User: The target is a maleylpyruvate isomerase N-terminal domain-containing protein from Actinomycetes: MTETPGREQLTDLLAEQWEAIALLVADLDEKTWRRTSPLPGWTLFDVVAHVIGTESWLLGQTPPPHDPLRPKTDVRTLPHVRNEVAVLNEIWVDRLRPLSGKRLLALFDETTERRRAALAAMDDDAWQATTVSPVGQVPYGRFMRVRLFDCWMHELDLADGIGRSVPEGGAGAEA

The starting minibinder is: MSELDRRIEEFLDRQPLLRALARFLDFMGSPEERRLARRYRGEIREMLEDPEPSEEARRRFREALRELWRERLRRR

Modelled complex:
């Protein structure tokens, strides 16, 4: 039996989903962080960086500036980058790659805590406001259900790359 | 062709496929729906991340939606 979660319930589910990702990767060493994932062109590190990038973008942030001491990657030349959404995703991932896995996880925790606070502060008008999303122009709340589902898919990607199973009762699995 | 199958095809034909996904996600998934979503997550991700998907990607996504909505509607 499925039910439509309200704003507070969905916020709690998102926070639980982010915590599941954090716990899954909490003890990875740097070698494991850099292991390839099921997603073309992305390591396990890159998957988590992508989640950070999406949530940061939803907070109104832009990617970190390019580190001038590193070679500049033209992300548009990468074989898996085929459209403008992929360009933005890849820029976020590329700009976070200089971090260690431990620093990436700290940033993940900070970013998702800010997201949880932002969602908790949102009123019903903002929740129902139309926003642009991968599934079209939809109410913000519907976009957040897509976010929950997407984060669950990334947990599965990470679990596959690590070689762990994902519990059946996780928050994203309930979405 | 079953009546359920026909209704699912009509439902998918009258709206953008991504809207059909969004409507599916309005409700929490059952264990069986979650299993299907796990199985088809590549097809779903490809459509969510590509604003100009190929015909093959669209076909594979439509198949995933058919299976998800069949499972949703069988339980009613």
């Amino acid at each position: 039996m499925t039910e439509t979660p309200g704003r507070e319930q969905l916020t709690d589910l998102l926070a639980e989903q982010w915590e599941a990702i954090a716990l899954l990767v909490a003890d990875l060493d740097e070698k494991t962080w850099r292991r390839t994932s099921p997603l073309p062109g992305w390591t396990l590190f890159d998957v988590v960086a992508h989640v950070i990038g999406t949530e940061s973008w939803l907070l109104g942030q832009t990617p970190p500036p390019h580190d001038p001491l590193r070679p500049k990657t033209d992300v548009r030349t990468l074989p898996h980058v085929r459209n403008e959404v992929a360009v933005l995703n890849e820029i976020w991932v590329d700009r976070l790659r200089p971090l260690s896995g431990k620093r990436l996880l700290a940033l993940f925790d900070e970013t998702t805590e800010r997201r949880r606070a932002a969602l908790a502060a949102m009123d019903d008008d903002a929740w129902q406001a139309t926003t642009v999303s991968p599934v079209g122009q939809v109410p913000y709340g519907r976009f957040m259900r897509v976010r929950l589902f997407d984060c669950w898919m990334h947990e599965l990607d990470l679990a596959d790359g690590i070689g762990r199973s994902v519990p059946e009762g996780g928050a994203g699995a309930e979405a | 062709m079953s009546e359920l199958d026909r209704r699912i095809e009509e439902f998918l034909d009258r709206q953008p496929l991504l809207r059909a996904l969004a409507r599916f996600l309005d409700f929490m998934g059952s264990p069986e729906e979650r299993r299907l979503a796990r199985r088809y997550r590549g097809e779903i991700r490809e459509m969510l991340e590509d604003p100009e998907p190929s015909e093959e990607a669209r076909r594979r996504f439509r198949e995933a939606l058919r299976e998800l909505w069949r499972e949703r509607l069988r339980r009613r």

Where do they meet?

Model: All structures and outcomes here come from computation, so each change's effect is inferred rather than measured. The binder's second and third helices lie against a target helix bearing nonpolar Val146, Phe149, Trp152, Met153 and Leu156, flanked by Arg142, Asp157 and Asp160. The loop between those binder helices meets both ends of the target chain.

User: What happens when the first step changes the binder with L18I, L21F, F27V and G29R?

Model: It ranks far higher than the start and becomes the current lead. Binder Gly29 touches the target's tail through backbone alone, whereas Arg29 packs against the target's Phe149, Glu174 and Ala175 and hydrogen-bonds to the tail's backbone. Binder Phe21 also reaches Phe149, which Leu21 does not. Ile18 stays on target Val135, and Val27 gives up the contact with target Thr4. The added packing plausibly helps, but no single change can take the credit.

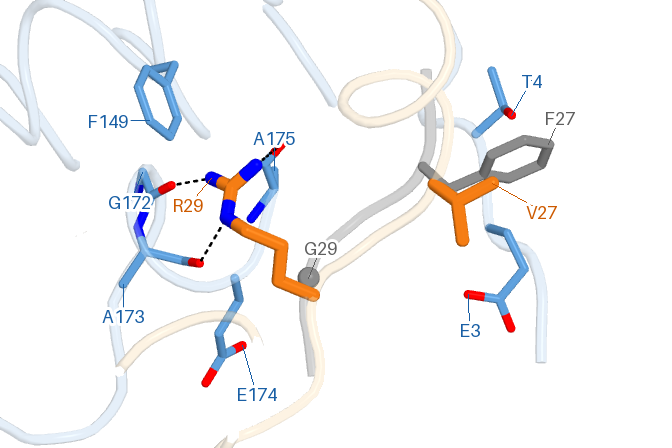
G29R and F27V near target Thr4, Phe149 and Glu174, with old side chains gray, new ones orange and target residues blue. The close-ups each come from a single predicted structure, whose polar contacts are dashed; a bond that most other predictions lack is treated as absent in the text.

User: And R38S, R41E, L48F and E49F?

Model: This scores far below the current lead, with no reliable placement on the target. In the lead, binder Arg38 rests on the target's Trp152 and Leu156, and Arg41 pairs with its Asp157 and Asp160. Serine shortens the first side chain and glutamate reverses the second's charge. Either could hurt, as could the two phenylalanines.

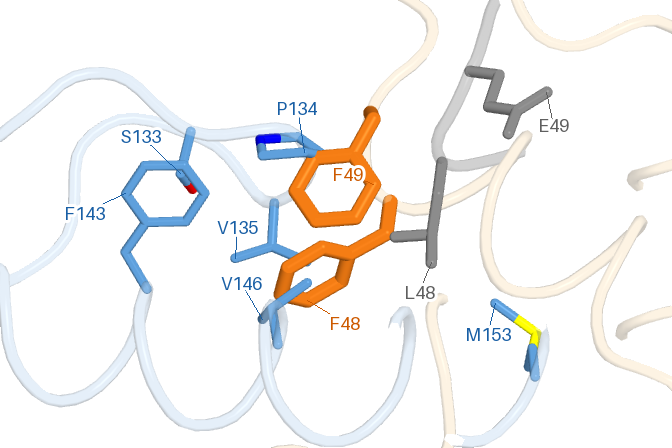
L48F and E49F laid onto the earlier pose, near target Pro134, Val146 and Met153.

User: What about R19Q alone?

Model: It ranks higher and takes over as the current lead. Binder Arg19 has no consistent contact, and Gln19 only grazes the target's Val135 and Arg142. Removing a positive charge near Arg142 may help, though the contacts explain little.

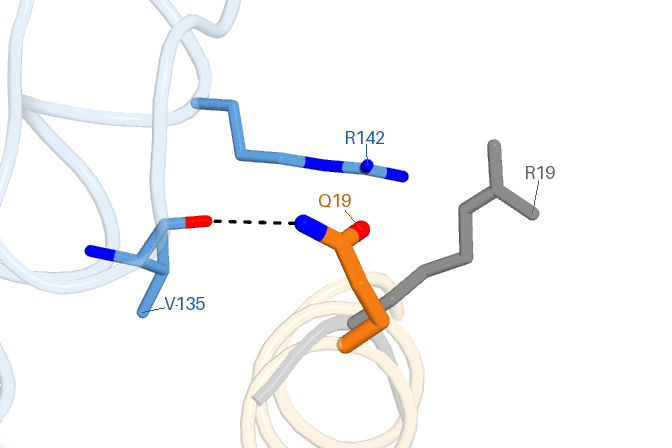
R19Q beside target Val135 and Arg142.

User: Suppose I18L restores the original leucine?

Model: The design ranks about level, so Ile18 stays. Both side chains cover target Val135, which suggests either branched shape suits that spot.

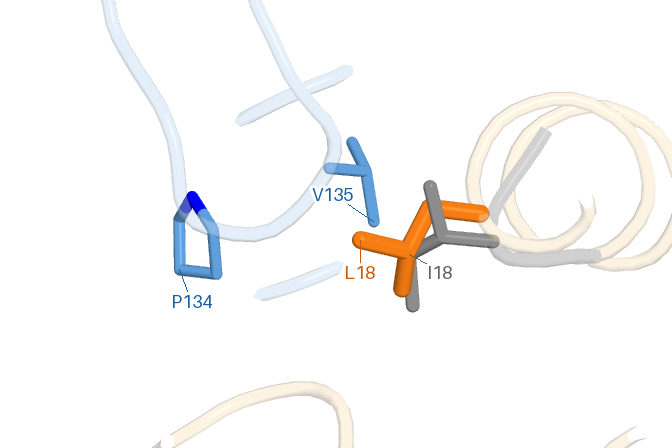
I18L beside target Pro134 and Val135.

User: How do I18Y, L25K, R29Q and R38F fare?

Model: They rank far lower, and no dependable complex emerges. The lead's Leu25 sits on the target's Val146 and Phe149, where a charged lysine is probably unwelcome. Its Arg29 network on the target's tail is also at stake, and the four effects cannot be separated.

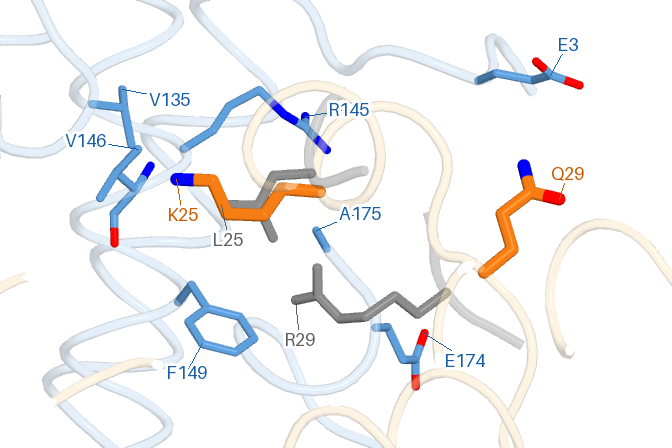
R29Q and L25K laid onto the earlier pose, near target Val146, Phe149 and Glu174.

User: What do L25Q and R34Y do?

Model: The pair scores far below the current lead, leaving the binder's position uncertain. Glutamine puts a polar group where binder Leu25 meets nonpolar surface. Tyrosine puts a rigid ring where binder Arg34 lies along the target's Ala173 and Glu174. Either might be responsible.

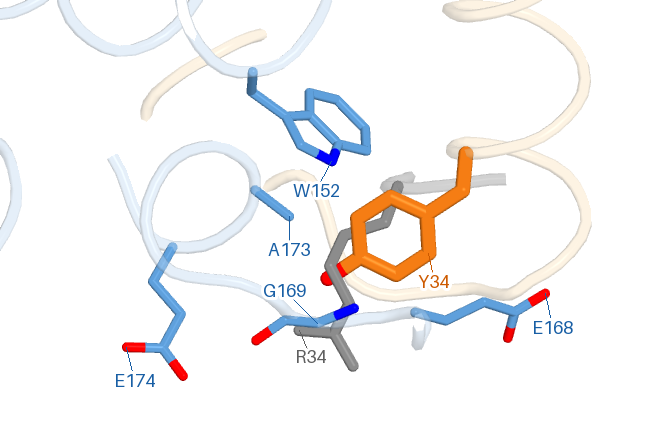
R34Y near target Trp152, Glu168 and Ala173.

User: And M28I, R34L, R38D and I44L together?

Model: That variant ranks far lower and has no trustworthy docked structure. Binder Arg38 forms a salt bridge with target Asp160 in this lead, so aspartate could turn attraction into repulsion. The other changes alter residues touching the target's tail and Phe149, so the cause stays open.

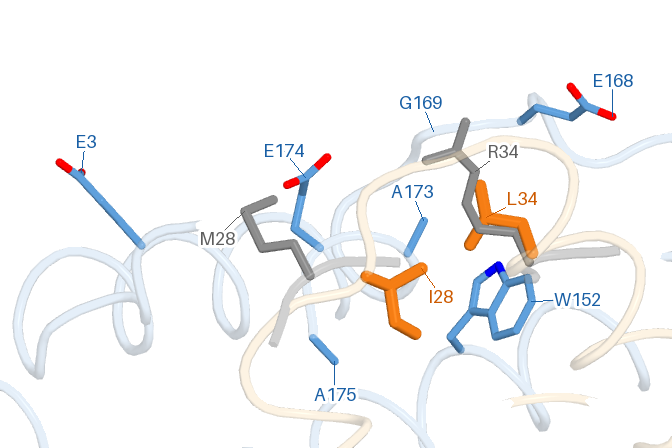
R34L and M28I near target Glu3, Ala173 and Glu174.

User: What comes of R7E with R34T?

Model: This scores above the current lead and replaces it. Binder Thr34 gives up arginine's hydrogen bond to the backbone of target Glu168, but packs on the target's Trp152 and bonds to its Ala173 backbone. A small polar side chain may fit that corner well. Binder position 7 makes no lasting contact either way, though an indirect contribution is possible.

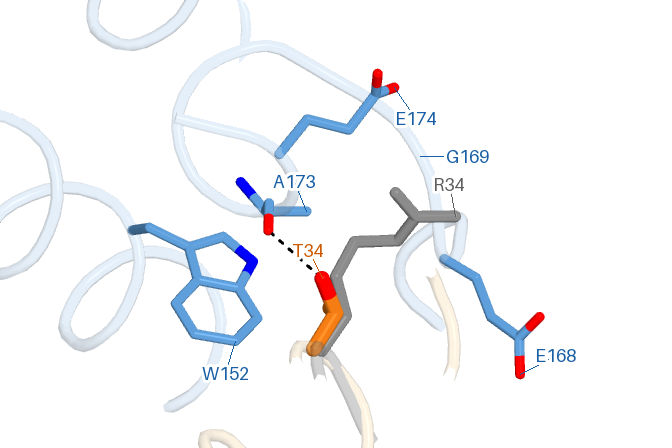
R34T near target Trp152, Glu168 and Ala173.

User: Does R23K matter?

Model: It scores about even, and Arg23 is kept. Both side chains are positive and only brush target Arg142.

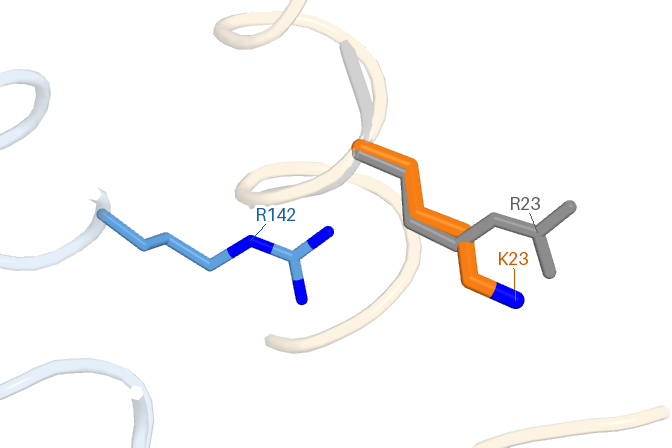
R23K beside target Arg142.

User: How about F21Q and E49R?

Model: They rank far lower, without a credible binding position. Binder Glu49 lies near the like-charged target Asp150, so arginine looks reasonable there. But glutamine removes the ring that binder Phe21 lays on target Phe149. That loss may dominate, although neither change is tested alone.

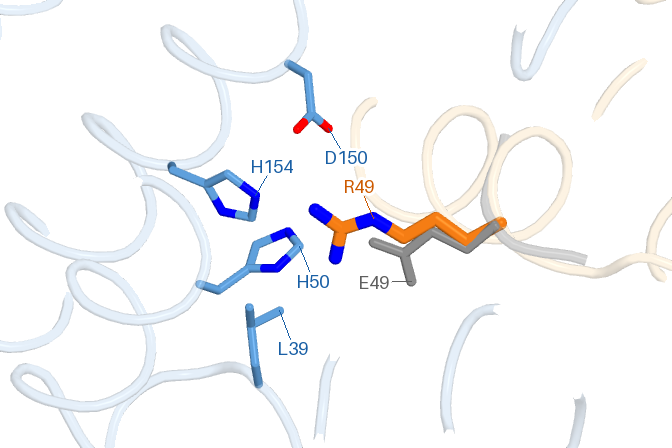
E49R laid onto the earlier pose, near target Leu39, Asp150 and His154.

User: What about R29M and L48H?

Model: The result scores far below the current lead. Binder Met29 still touches target Phe149 but loses all of arginine's hydrogen bonds to the tail, while His48 shifts from target Pro134 to Val146. Methionine's side chain cannot donate hydrogen bonds, which may account for part of the drop.

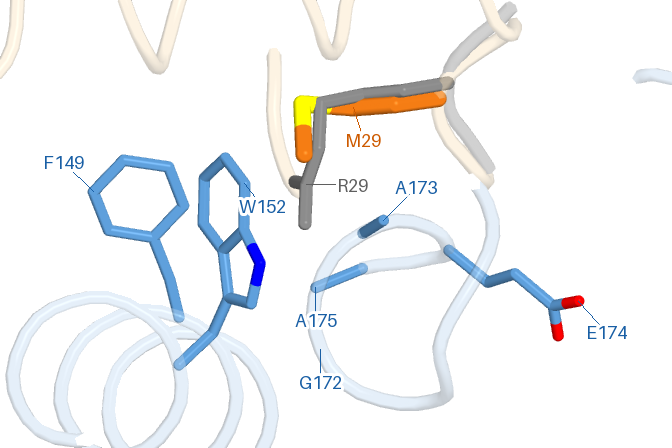
R29M near target Phe149, Gly172, Ala173 and Glu174.

User: And M28R by itself?

Model: It ranks lower. Binder Arg28 gains a salt bridge with target Glu174 but loses methionine's packing on the target's Pro5 and Ala175. An exposed charge pair apparently does not repay that snug fit between the chain ends.

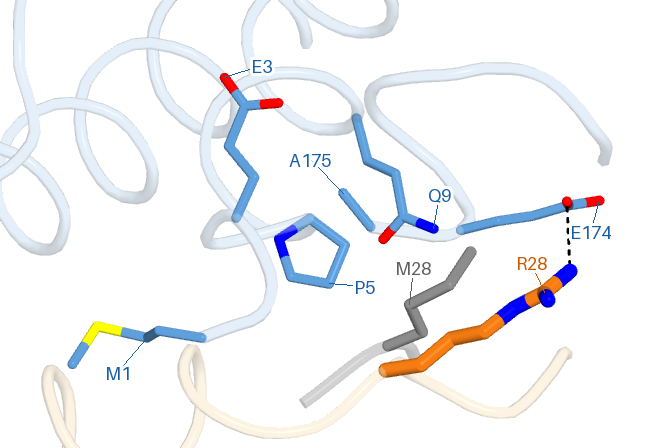
M28R near target Pro5, Glu174 and Ala175.

User: Where do L25I and R29Y land?

Model: They score below the current lead. Binder Ile25 retains the target's Val146 and Phe149. Tyr29 keeps backbone bonds to the tail but leaves Phe149, and binder Thr34 loses target Ala173. The rearranged tail contacts seem the likelier cause.

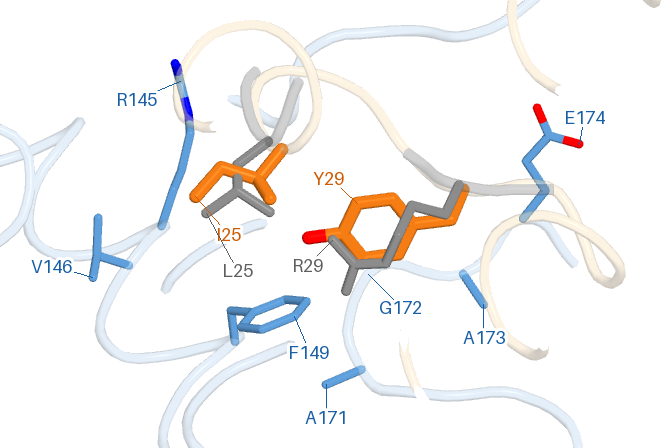
R29Y and L25I near target Val146, Phe149 and Gly172.

User: What does R41W do?

Model: This single change ranks far lower. Binder Trp41 still packs on the target's Met153 and Leu156, but the salt bridges to its Asp157 and Asp160 disappear. Arginine probably suits this spot because its stem covers nonpolar surface while its tip meets the acids.

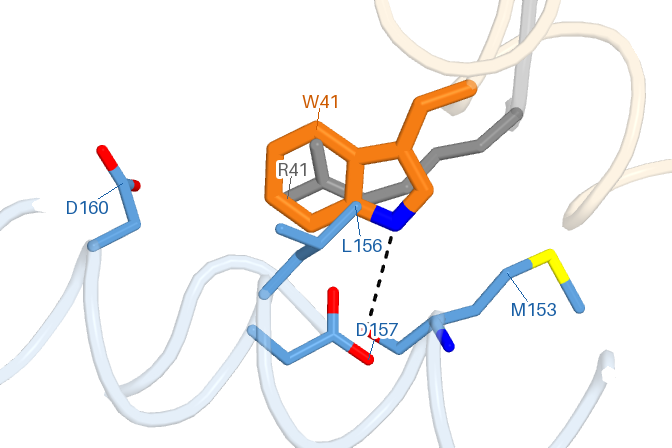
R41W near target Met153, Leu156, Asp157 and Asp160.

User: And R41Y with D50Y?

Model: That scores below the current lead. Binder Tyr41 keeps the packing and hydrogen-bonds to target Asp157, while Tyr50 gains target Arg82. Both salt bridges are again missing, consistent with a preference for positive charge at 41, though the second change blurs the comparison.

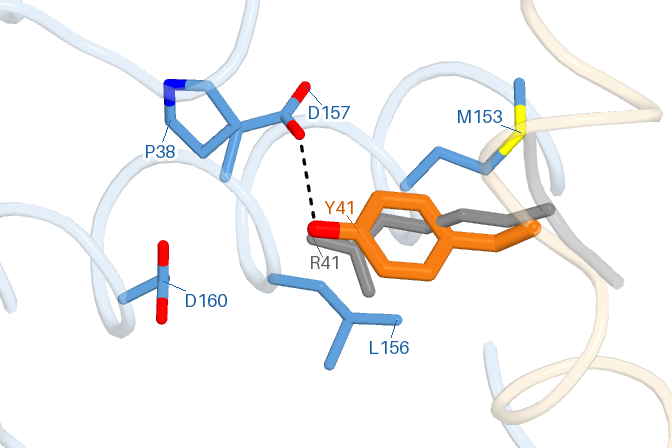
R41Y near target Met153, Asp157 and Asp160.

User: How do D26H and R75G fare?

Model: They rank far lower, and the complex is no longer modelled with confidence. Histidine lacks the negative charge that pairs binder Asp26 with target Arg142. Binder Arg75 hardly touches the target, but glycine could loosen its helix, so both remain suspects.

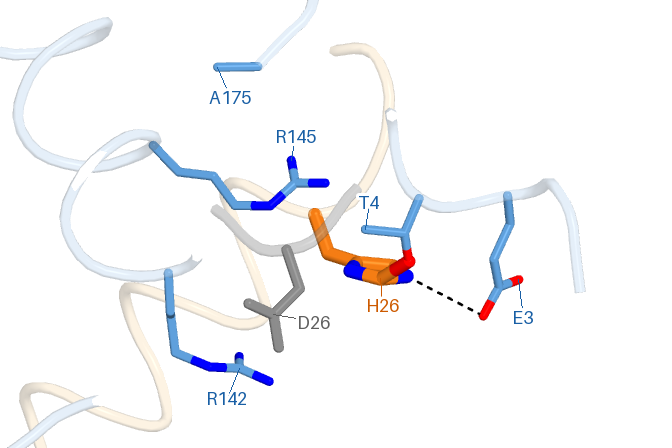
D26H near target Thr4, Arg142 and Arg145.

User: What about M28Y and R38F?

Model: The pair scores below the current lead. Binder Tyr28 leaves target Glu174 and leans toward the target's Met1 and Glu3. Binder Phe38 keeps the target's Trp152 and Leu156, but nearby salt bridges vanish, from binder Arg35 to target Glu168 and binder Arg41 to target Asp157. The rings may be disturbing their neighbours.

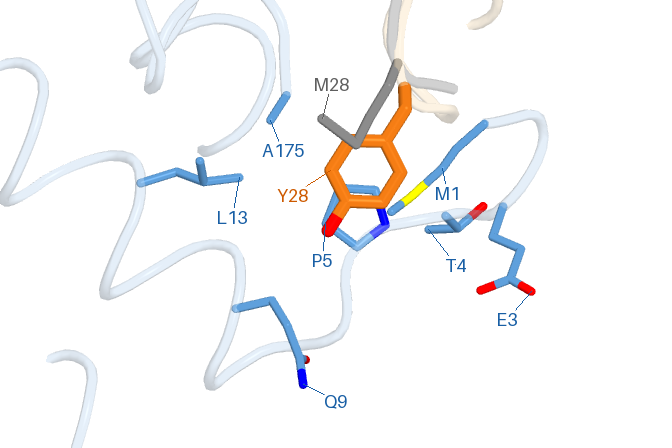
M28Y near target Met1, Glu3, Pro5 and Ala175.

User: And L25W with A37H?

Model: This ranks far lower, with no convincing fit to the target. The lead's Leu25 and Ala37 both pack against target Phe149, and Ala37 also meets target Trp152. Larger side chains probably crowd that surface, though either change could be enough.

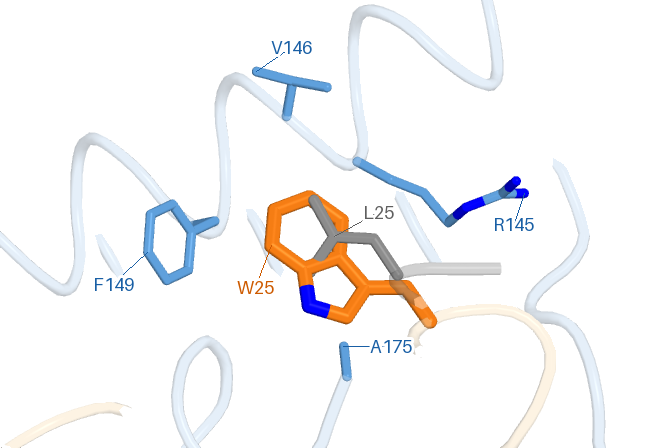
L25W near target Arg145, Val146 and Phe149.

User: Which design is best overall?

Model: The lead from the R7E and R34T step, which also carries L18I, R19Q, L21F, F27V and G29R. It ranks far higher than the start and has a confidently predicted interface. Its sequence is: MSELDREIEEFLDRQPLIQAFARFLDVMRSPEETRLARRYRGEIREMLEDPEPSEEARRRFREALRELWRERLRRR

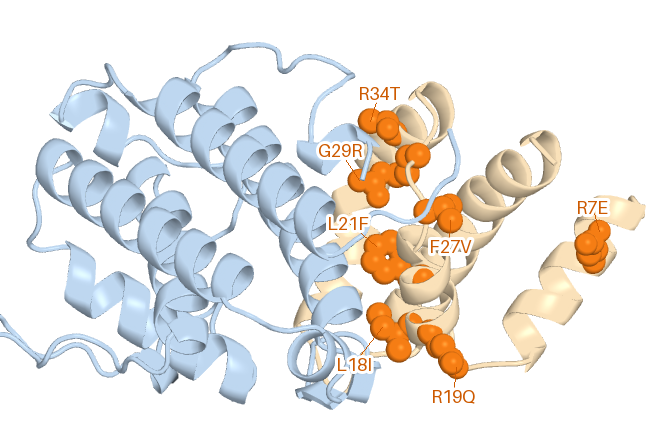
The whole final complex, with the target pale blue, the binder pale orange and side chains that differ from the start as orange spheres.

User: So what does this target want from a binder?

Model: The predictions favor nonpolar packing around target Phe149 from binder Phe21, Leu25, Ala37 and Ile44, with isoleucine or leucine at 18 on target Val135. Along the target's tail, they favor flexible, nonpolar Met28, hydrogen-bonding Arg29 and small, polar Thr34. Binder Arg38 covers the target's Trp152 and Leu156, Asp26 pairs with its Arg142, and Arg41 and Arg45 meet its acidic patch at Asp157. At the binder's edge, glutamine is preferred to arginine at 19.

The clearest things to avoid are tryptophan in place of binder Arg41 and arginine in place of Met28. Polar residues at 21 or 25, extra bulk at 25 or 37, and replacing Asp26, Arg29 or Arg38 also look unfavorable, though that evidence comes only from combined changes.